User: The target is a DUF5615 domain-containing protein from Leptonema illini, possibly just one domain of it: MKLLLDSCIGRSAVHYLRSKGLEVVWAVEWGRDPGDKEMLRYAFENDAVLVTLDKDFGELAIVYGVLHAGIIRLTGIKSSEQGPFCKRILEKHPVDLKNRAIITASPDRIRIRLPED

The starting binder is a nanobody: QVQLVESGGGLVQAGGSLRLSCAASGISSLYTVLAWYRQDPGKQRALVARILANGRTKYDDSVKGRFTISRDNAKNTVHLQMNSLKPEDTAVYYCNAFDVFDKKEYWGQGTQVTVSS

The predicted pose of the binder on its target:
């Protein structure tokens, strides 16, 4: 499973996920701010689950129907826990992500939203 | 540059069917909203149907159950299947494309649909 990690996701999460054998593309390593358009395009074209702290990606997918390959939004999760938390979501919800779900996760709860239609 | 090329209009008897087609080029199917509008003489263009990149649709109430909008993202085409046509459906029909990120709207040249009694 391939992941695209937003610039706001910490280095410790990148190292953790790579150490577990996941293919991780981290936007910081691109050397520039790609913006939402390029992030979503890359995610869809490369079949990569987008991991972010920002609600805007999910809104683009839900309101405007922009194509993607699944979105995990982490909220209220400290940087040292972002990697382990993300991996648990990938393990527990692989079918939802394959169906292009938007998963919002905090320490207390996980919410799963599929595109309306 | 963005081009929208419409086809499929013409003259048809009431109760008949037409299929409108529009080929879009120079714009990405990943984040484009595609639509059909109609224009009556002396009036502003009105939405007939629109389809998001993810396939979610919306129809004007007057065409629900009779018209079906569809898109092919690989070919970047949008179609309007028009069934059970009425004289009131007579209008110029326009293909429309909206780029969600750039907030730019593009129009085709229009195709005439004429429904005779």
């Amino acid at each position: 499973m391939k992941l695209l990690l937003d610039s706001c996701i910490g280095r410790s999460a990148v190292h953790y996920l790579r150490s577990k054998g996941l293919e991780v593309v981290w936007a910081v390593e691109w050397g520039r701010d790609p913006g939402d358009k390029e992030m979503l395009r890359y995610a869809f074209e490369n079949d990569a689950v987008l991991v972010t702290l920002d609600k805007d990606f999910g809104e683009l997918a839900i309101v405007y129907g922009v194509l993607h390959a699944g979105i995990i939004r982490l909220t209220g999760i400290k940087s040292s826990e972002q990697g382990p938390f993300c991996k648990r979501i990938l393990e527990k919800h692989p079918v939802d992500l394959k169906n292009r779900a938007i998963i919002t996760a905090s320490p207390d709860r996980i919410r799963i939203r599929l595109p309306e239609d | 540059q963005v081009q929208l090329v419409e086809s499929g209009g013409g003259l048809v008897q009431a109760g008949g069917s037409l299929r409108l087609s529009c080929a879009a080029s120079g714009i990405s199917s990943l984040y484009t909203v595609l639509a059909w509008y109609r224009q009556d003489p002396g009036k502003q263009r009105a939405l007939v149907a629109r389809i998001l990149a993810n396939g979610r649709t919306k129809y004007d109430d007057s065409v629900k159950g009779r018209f079906t909008i569809s898109r092919d993202n690989a070919k970047n085409t949008v179609h309007l299947q028009m069934n059970s046509l009425k004289p009131e459906d007579t209008a110029v029909y326009y293909c429309n494309a909206f780029d969600v990120f750039d907030k730019k709207e593009y129009w085709g040249q229009g195709t005439q649909v004429t429904v005779s009694s």

Where is the site?

Expert: It spans the target's helical residues Asp36, Lys37, Leu40, Arg41, Phe44 and Leu60 through Tyr64, plus loop residues Gly65, Val66 and Leu67. Numbering runs sequentially along each chain, without an antibody scheme. All structures and binding changes here are computed predictions, not observations.

User: What does the first step, G55V with D102R, do?

Expert: Computed binding stays about level, so the starting nanobody remains the working design. Binder position 55, in CDR2, has no lasting contact as glycine or valine. In CDR3, Arg102 loses the salt bridge that Asp102 makes with target Lys37, while binder Val100 gains contact with target Val66. That bridge may be dispensable, or its loss offset.

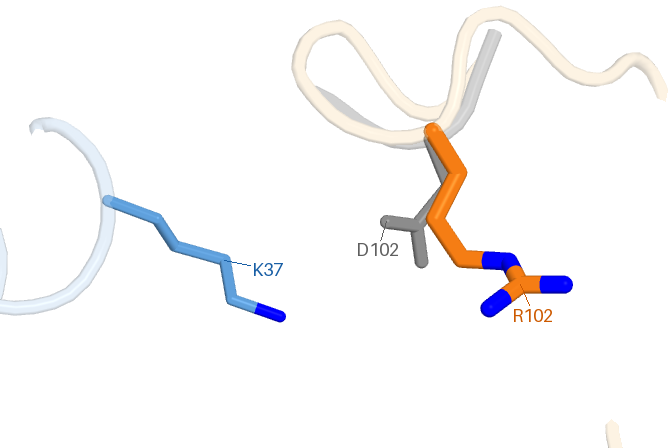
D102R is shown with target Lys37, with the old side chain in gray, the new one in orange and the target in blue. Dashes in these pictures mark polar contacts in a single prediction; only those that persist from model to model count as bonds in the text.

User: What about Y31I with R56I?

Expert: The pair is expected to hurt and is dropped. In CDR1, Tyr31 lies against target Lys37 and Val66, whereas Ile31 reaches only Lys37. In CDR2, Arg56 hydrogen-bonds to the backbone of target Ile62 and Val63. An isoleucine side chain cannot do that, and it meets target Glu116 instead. Either loss could be responsible.

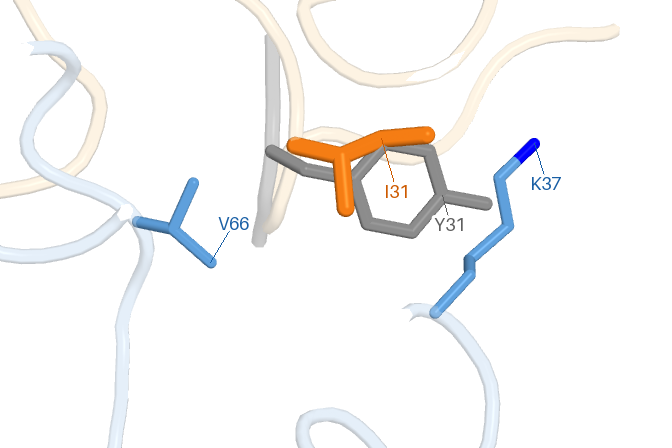
Y31I appears with target Lys37 and Val66.

User: And N54L in CDR2?

Expert: This variant is predicted to bind more weakly, so Asn54 stays. Leucine keeps the backbone hydrogen bond and contact with target Gly65 and also reaches Val66 and Leu67. Binder Ala53 gains a backbone bond to that glycine, while binder Phe101 loses target Val66. These contacts, mostly gains, do not readily explain the decline.

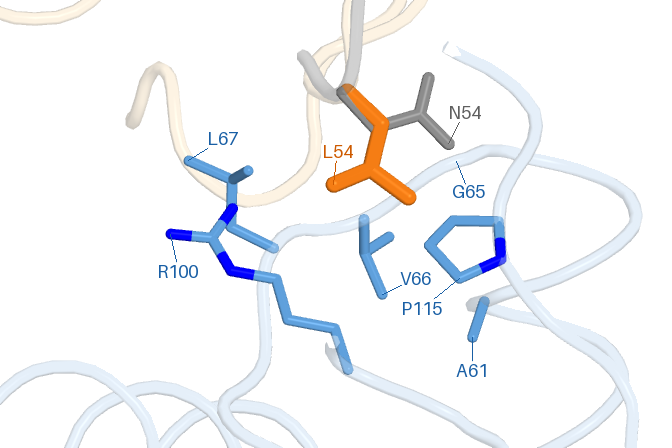
N54L is drawn among target residues including Gly65, Val66 and Leu67.

User: Next door, what does A53S do?

Expert: Predicted binding is essentially unchanged, and alanine is retained. Both side chains rest against target Leu67, and binder Val100 picks up target Val66. Serine is nearly as small as alanine, and its hydroxyl appears to add nothing useful.

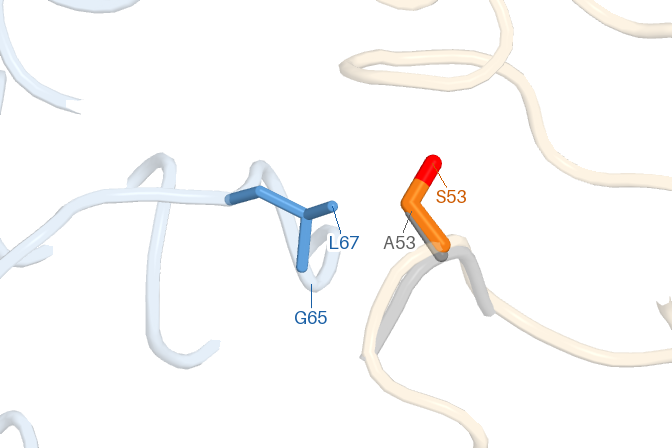
A53S is shown beside target Gly65 and Leu67.

User: How does L30I in CDR1 fare?

Expert: It is predicted to stabilize the complex and enters the working design. Leu30 contacts target Arg41 and Phe44 and shares a backbone hydrogen bond with Leu67. Ile30 keeps all this and adds packing against target Leu40 and Leu67, although binder Phe101 loses target Val66. Branching closer to the backbone seems to fit this largely nonpolar patch better.

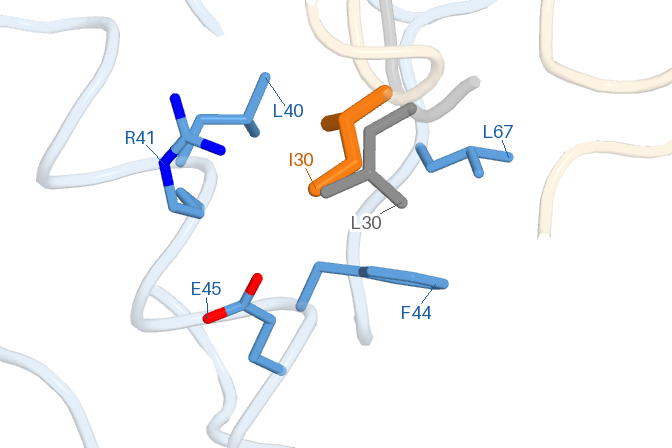
L30I appears among target Leu40, Arg41, Phe44, Glu45 and Leu67.

User: With Ile30 in place, what about A53Y and N54L?

Expert: Computed binding goes down sharply, and neither is kept. Binder Ala53 ordinarily touches target Leu67, and binder Asn54 bonds to the backbone of target Gly65, but the variant cannot be placed reliably, so its contacts are unknown. N54L is already unfavorable in the starting nanobody, and a bulky tyrosine might also crowd the target loop.

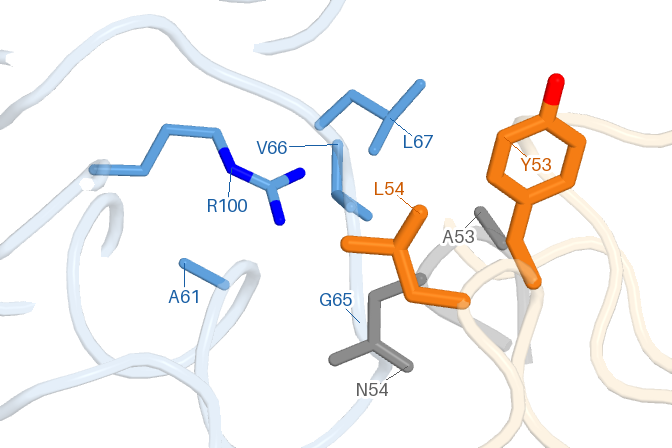
A53Y and N54L are drawn with target residues including Gly65, Val66 and Leu67.

User: And A53Q with R56D?

Expert: This pair is predicted to destabilize the complex greatly and is discarded. The modelled arrangement is too uncertain to show what replaces alanine's contact with target Leu67 or arginine's backbone bonds. Aspartate is short, negative and unable to donate hydrogen bonds to carbonyls, a plausible cost that cannot be separated from glutamine's effect.

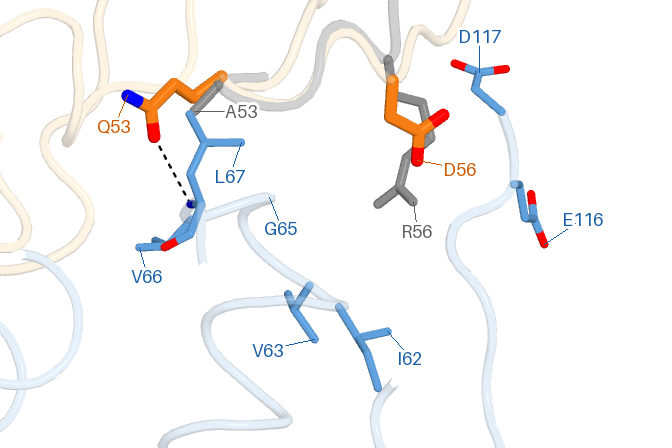
A53Q and R56D appear with target residues including Ile62, Val63 and Leu67.

User: What happens with Y31K alone?

Expert: The nanobody is predicted to bind far worse, so Tyr31 stays. In the working design, the tyrosine lies against target Lys37 and Val66 and hydrogen-bonds to Arg41. No dependable structure emerges for the lysine variant. Losing the ring and bringing a positive charge near those basic target residues may both contribute.

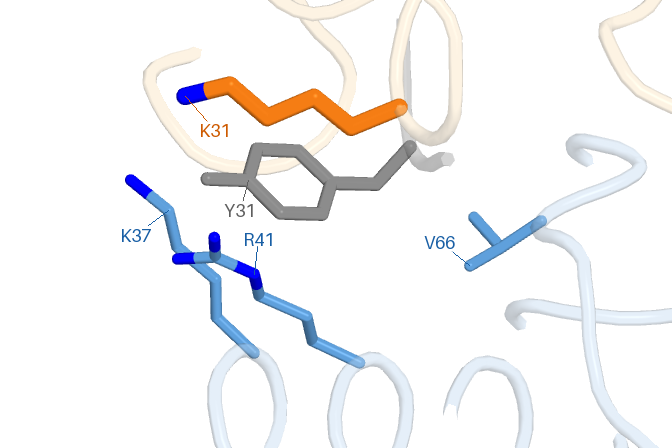
Y31K is shown with target Lys37, Arg41 and Val66.

User: And Y31T?

Expert: Threonine is expected to hurt and is not adopted. It still touches target Lys37 and Val66 but lacks tyrosine's hydrogen bond to Arg41. A short side chain probably covers too little of this surface.

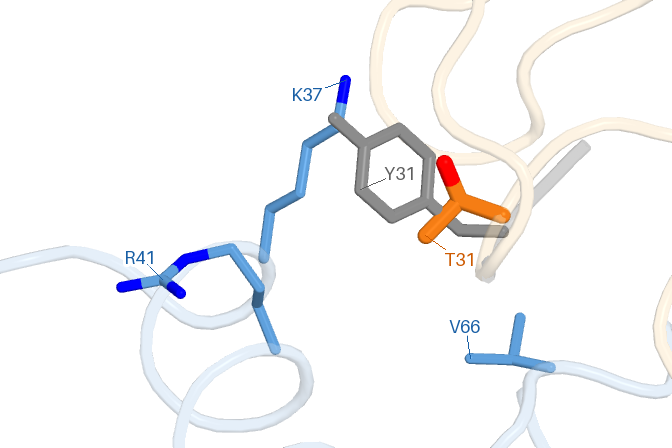
Y31T is drawn beside target Lys37, Arg41 and Val66.

User: What does I30K do?

Expert: Computed binding goes down steeply, and Ile30 remains. Lysine forms a salt bridge with target Glu45 but gives up the packing against Leu40, Arg41, Phe44 and Leu67, along with the backbone bond. Binder Tyr31 and Phe101 gain contacts with target Arg41 and Val66, respectively. However, Tyr31 loses target Val66, binder Ala53 loses target Leu67, and binder Asp99 loses its salt bridge to target Lys37. The new charge pair seems a poor trade for a nonpolar anchor.

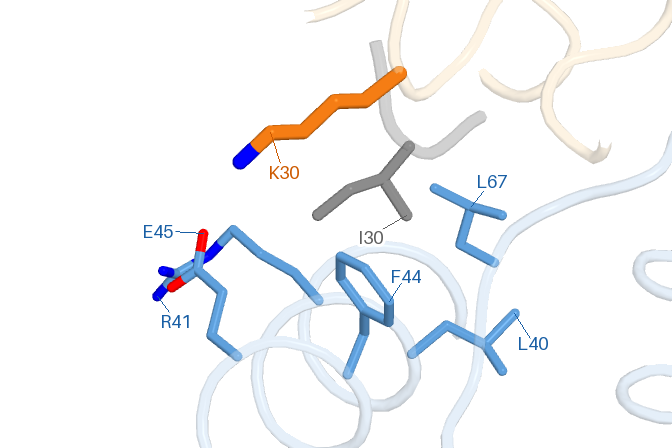
I30K appears among target Leu40, Arg41, Phe44, Glu45 and Leu67.

User: In CDR3, what about K103M?

Expert: The variant is predicted to bind more weakly and is set aside. Binder Lys103 hydrogen-bonds to target Tyr64, whereas methionine, with no side-chain donor, only grazes it. That lost bond is the likely cost.

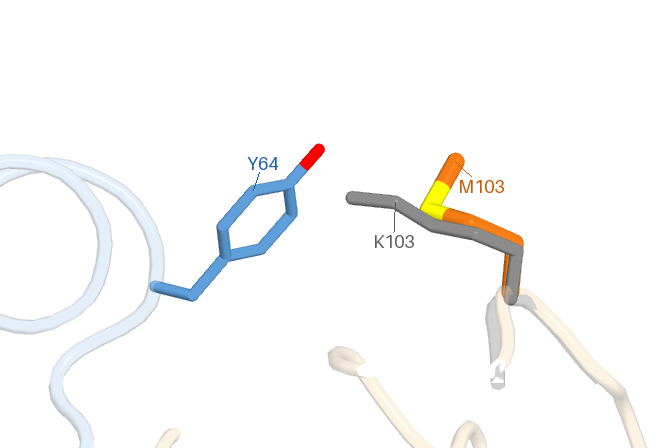
K103M is shown next to target Tyr64.

User: And A53L together with K103F?

Expert: This step is predicted to destabilize the complex, so the working design stands. Phe103 loses the bond to target Tyr64. Leu53 leaves target Leu67 for Gly65 and Val66 and makes a backbone bond with Tyr64. Binder Val33 and Phe101 gain contacts, but binder Ile30 loses target Leu40, Phe44 and its backbone bond to Leu67. The pair may shift the nanobody away from its CDR1 anchor.

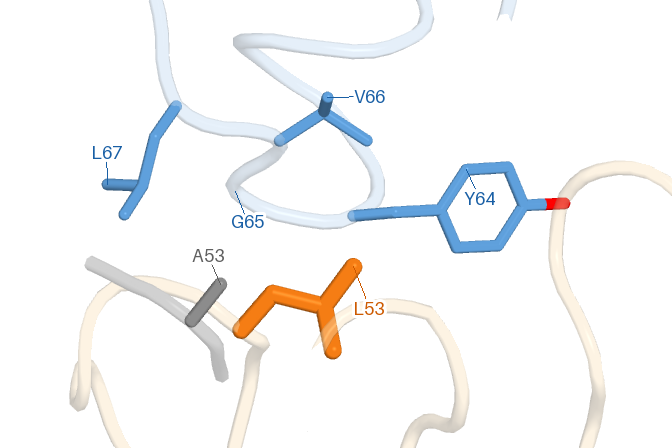
A53L is drawn with target Tyr64, Gly65, Val66 and Leu67.

User: How about I30L with L34M in CDR1?

Expert: Together they are expected to hurt, and both are dropped. The restored Leu30 keeps target Phe44 and Leu67, including the backbone bond, but exchanges Leu40 and Arg41 for Glu45. Binder Ala53 also loses target Leu67. Binder position 34 stays off the target either way, so the reversal at 30 is the likelier cause, consistent with L30I alone.

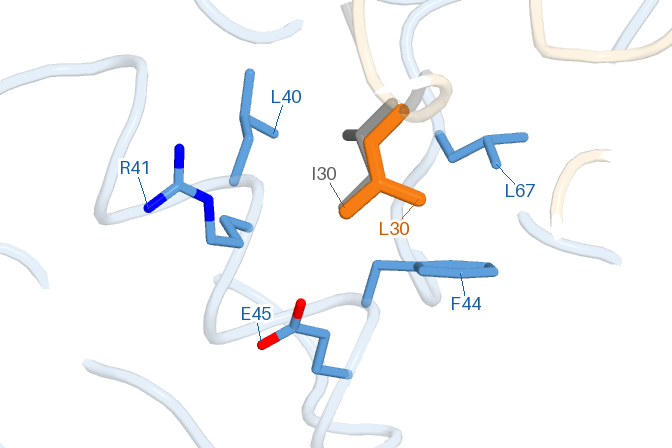
I30L appears with target Leu40, Arg41, Phe44, Glu45 and Leu67.

User: What comes of F98R in CDR3?

Expert: Computed binding hardly moves, and Phe98 is retained. Arginine gives up phenylalanine's contact with target Tyr64, which binder Leu52 also loses. Binder Ile30 and Phe101 lose target Leu40, while Ile30 gains target Glu45 and binder Val100 gains target Val66. The ring at 98 appears nonessential.

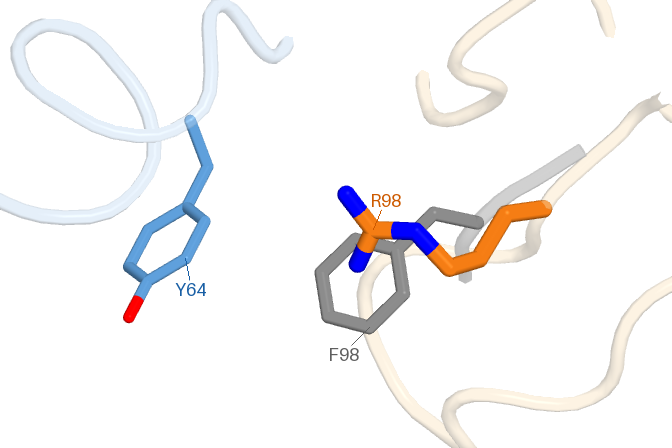
F98R is shown beside target Tyr64.

User: And A53P?

Expert: The nanobody is predicted to bind more tightly, and Pro53 joins Ile30 in the working design. Where alanine touches only target Leu67, proline lies along Gly65, Val66 and Leu67. Its compact ring may fill the space without displacing neighbors, and its restricted backbone may steady CDR2.

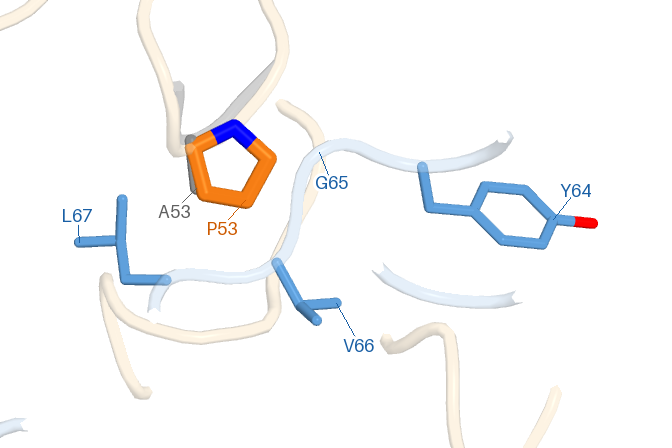
A53P is drawn with target Tyr64, Gly65, Val66 and Leu67.

User: What about Y31W with F101L?

Expert: Computed binding goes up, and both substitutions are carried forward. Trp31 keeps tyrosine's contact with target Lys37 and trades Val66 for packing against Leu40 and Arg41. In CDR3, Leu101 retains phenylalanine's contacts with target Lys37, Leu40 and Leu60 but not Asp36. Binder Ile30 loses target Leu40. A broad indole suits the long hydrocarbon stems of lysine and arginine, and the smaller leucine may make room for it, but neither substitution can be credited alone.

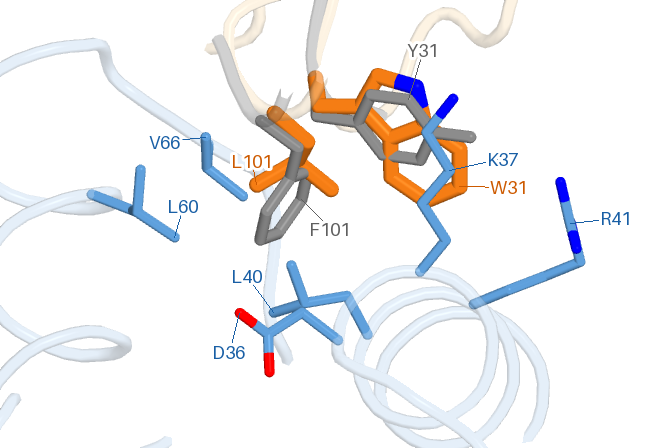
Y31W and F101L appear with target residues including Lys37, Leu40, Arg41 and Leu60.

User: And R56Y with D102Y?

Expert: This variant is predicted to bind much worse and is not kept. Tyr56 loses arginine's hydrogen bond to the backbone of target Ile62 and finds no stable replacement. Tyr102 touches target Lys37 but cannot form aspartate's salt bridge, and binder Asp99 loses its bridge to that lysine too. Since Asp102 is replaced without net cost in the first step, the losses at 56 or 99 may matter more, though neither is isolated.

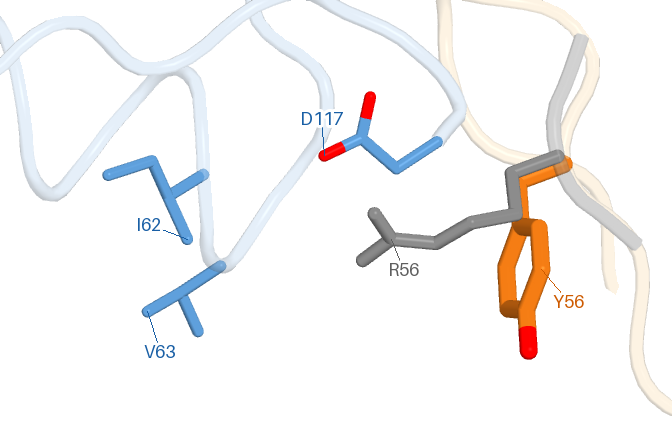
R56Y is shown with target Ile62, Val63 and Asp117.

User: Which design is best overall?

Expert: The one carrying L30I, Y31W, A53P and F101L, which is predicted to bind far better than the start and has a confidently modelled interface. Its sequence is: QVQLVESGGGLVQAGGSLRLSCAASGISSIWTVLAWYRQDPGKQRALVARILPNGRTKYDDSVKGRFTISRDNAKNTVHLQMNSLKPEDTAVYYCNAFDVLDKKEYWGQGTQVTVSS

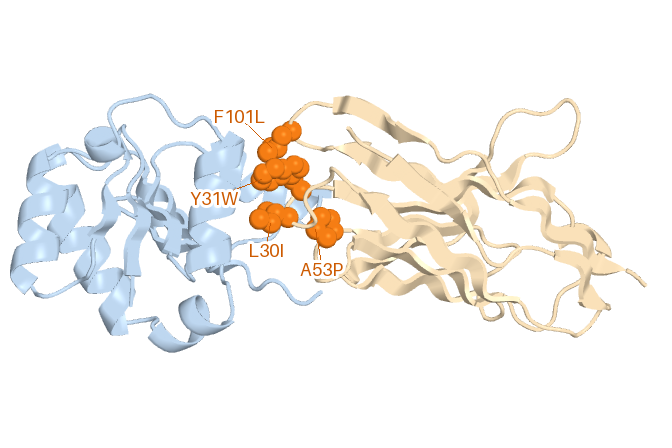
The whole final complex shows the target in pale blue and the binder in pale orange, with side chains that differ from the start as orange spheres.

User: What does this target want from a binder?

Expert: The predictions favor close nonpolar packing supported by polar bonds. In CDR1, that means isoleucine at 30, against target Arg41, Phe44 and Leu67 with its backbone bond intact, and a large aromatic at 31 over target Lys37 and Arg41. Tryptophan there does best in combination with leucine at 101, which reaches target Leu40 and Leu60.

In CDR2, they favor a compact residue at 53, preferably proline, and asparagine at 54 beside target Gly65. Arg56, which bonds to the target backbone, seems worth keeping, as every pair replacing it fares worse. Binder Leu52 and Val100 cover target Tyr64 but are never varied. Binder Asp99 and Asp102 pair with target Lys37, though Asp102 may be dispensable, and lysine is preferred to methionine at 103.

The predictions argue against lysine at 30 or 31, smaller side chains at 31, leucine at 54 and probably bulky residues at 53, although those appear only in pairs.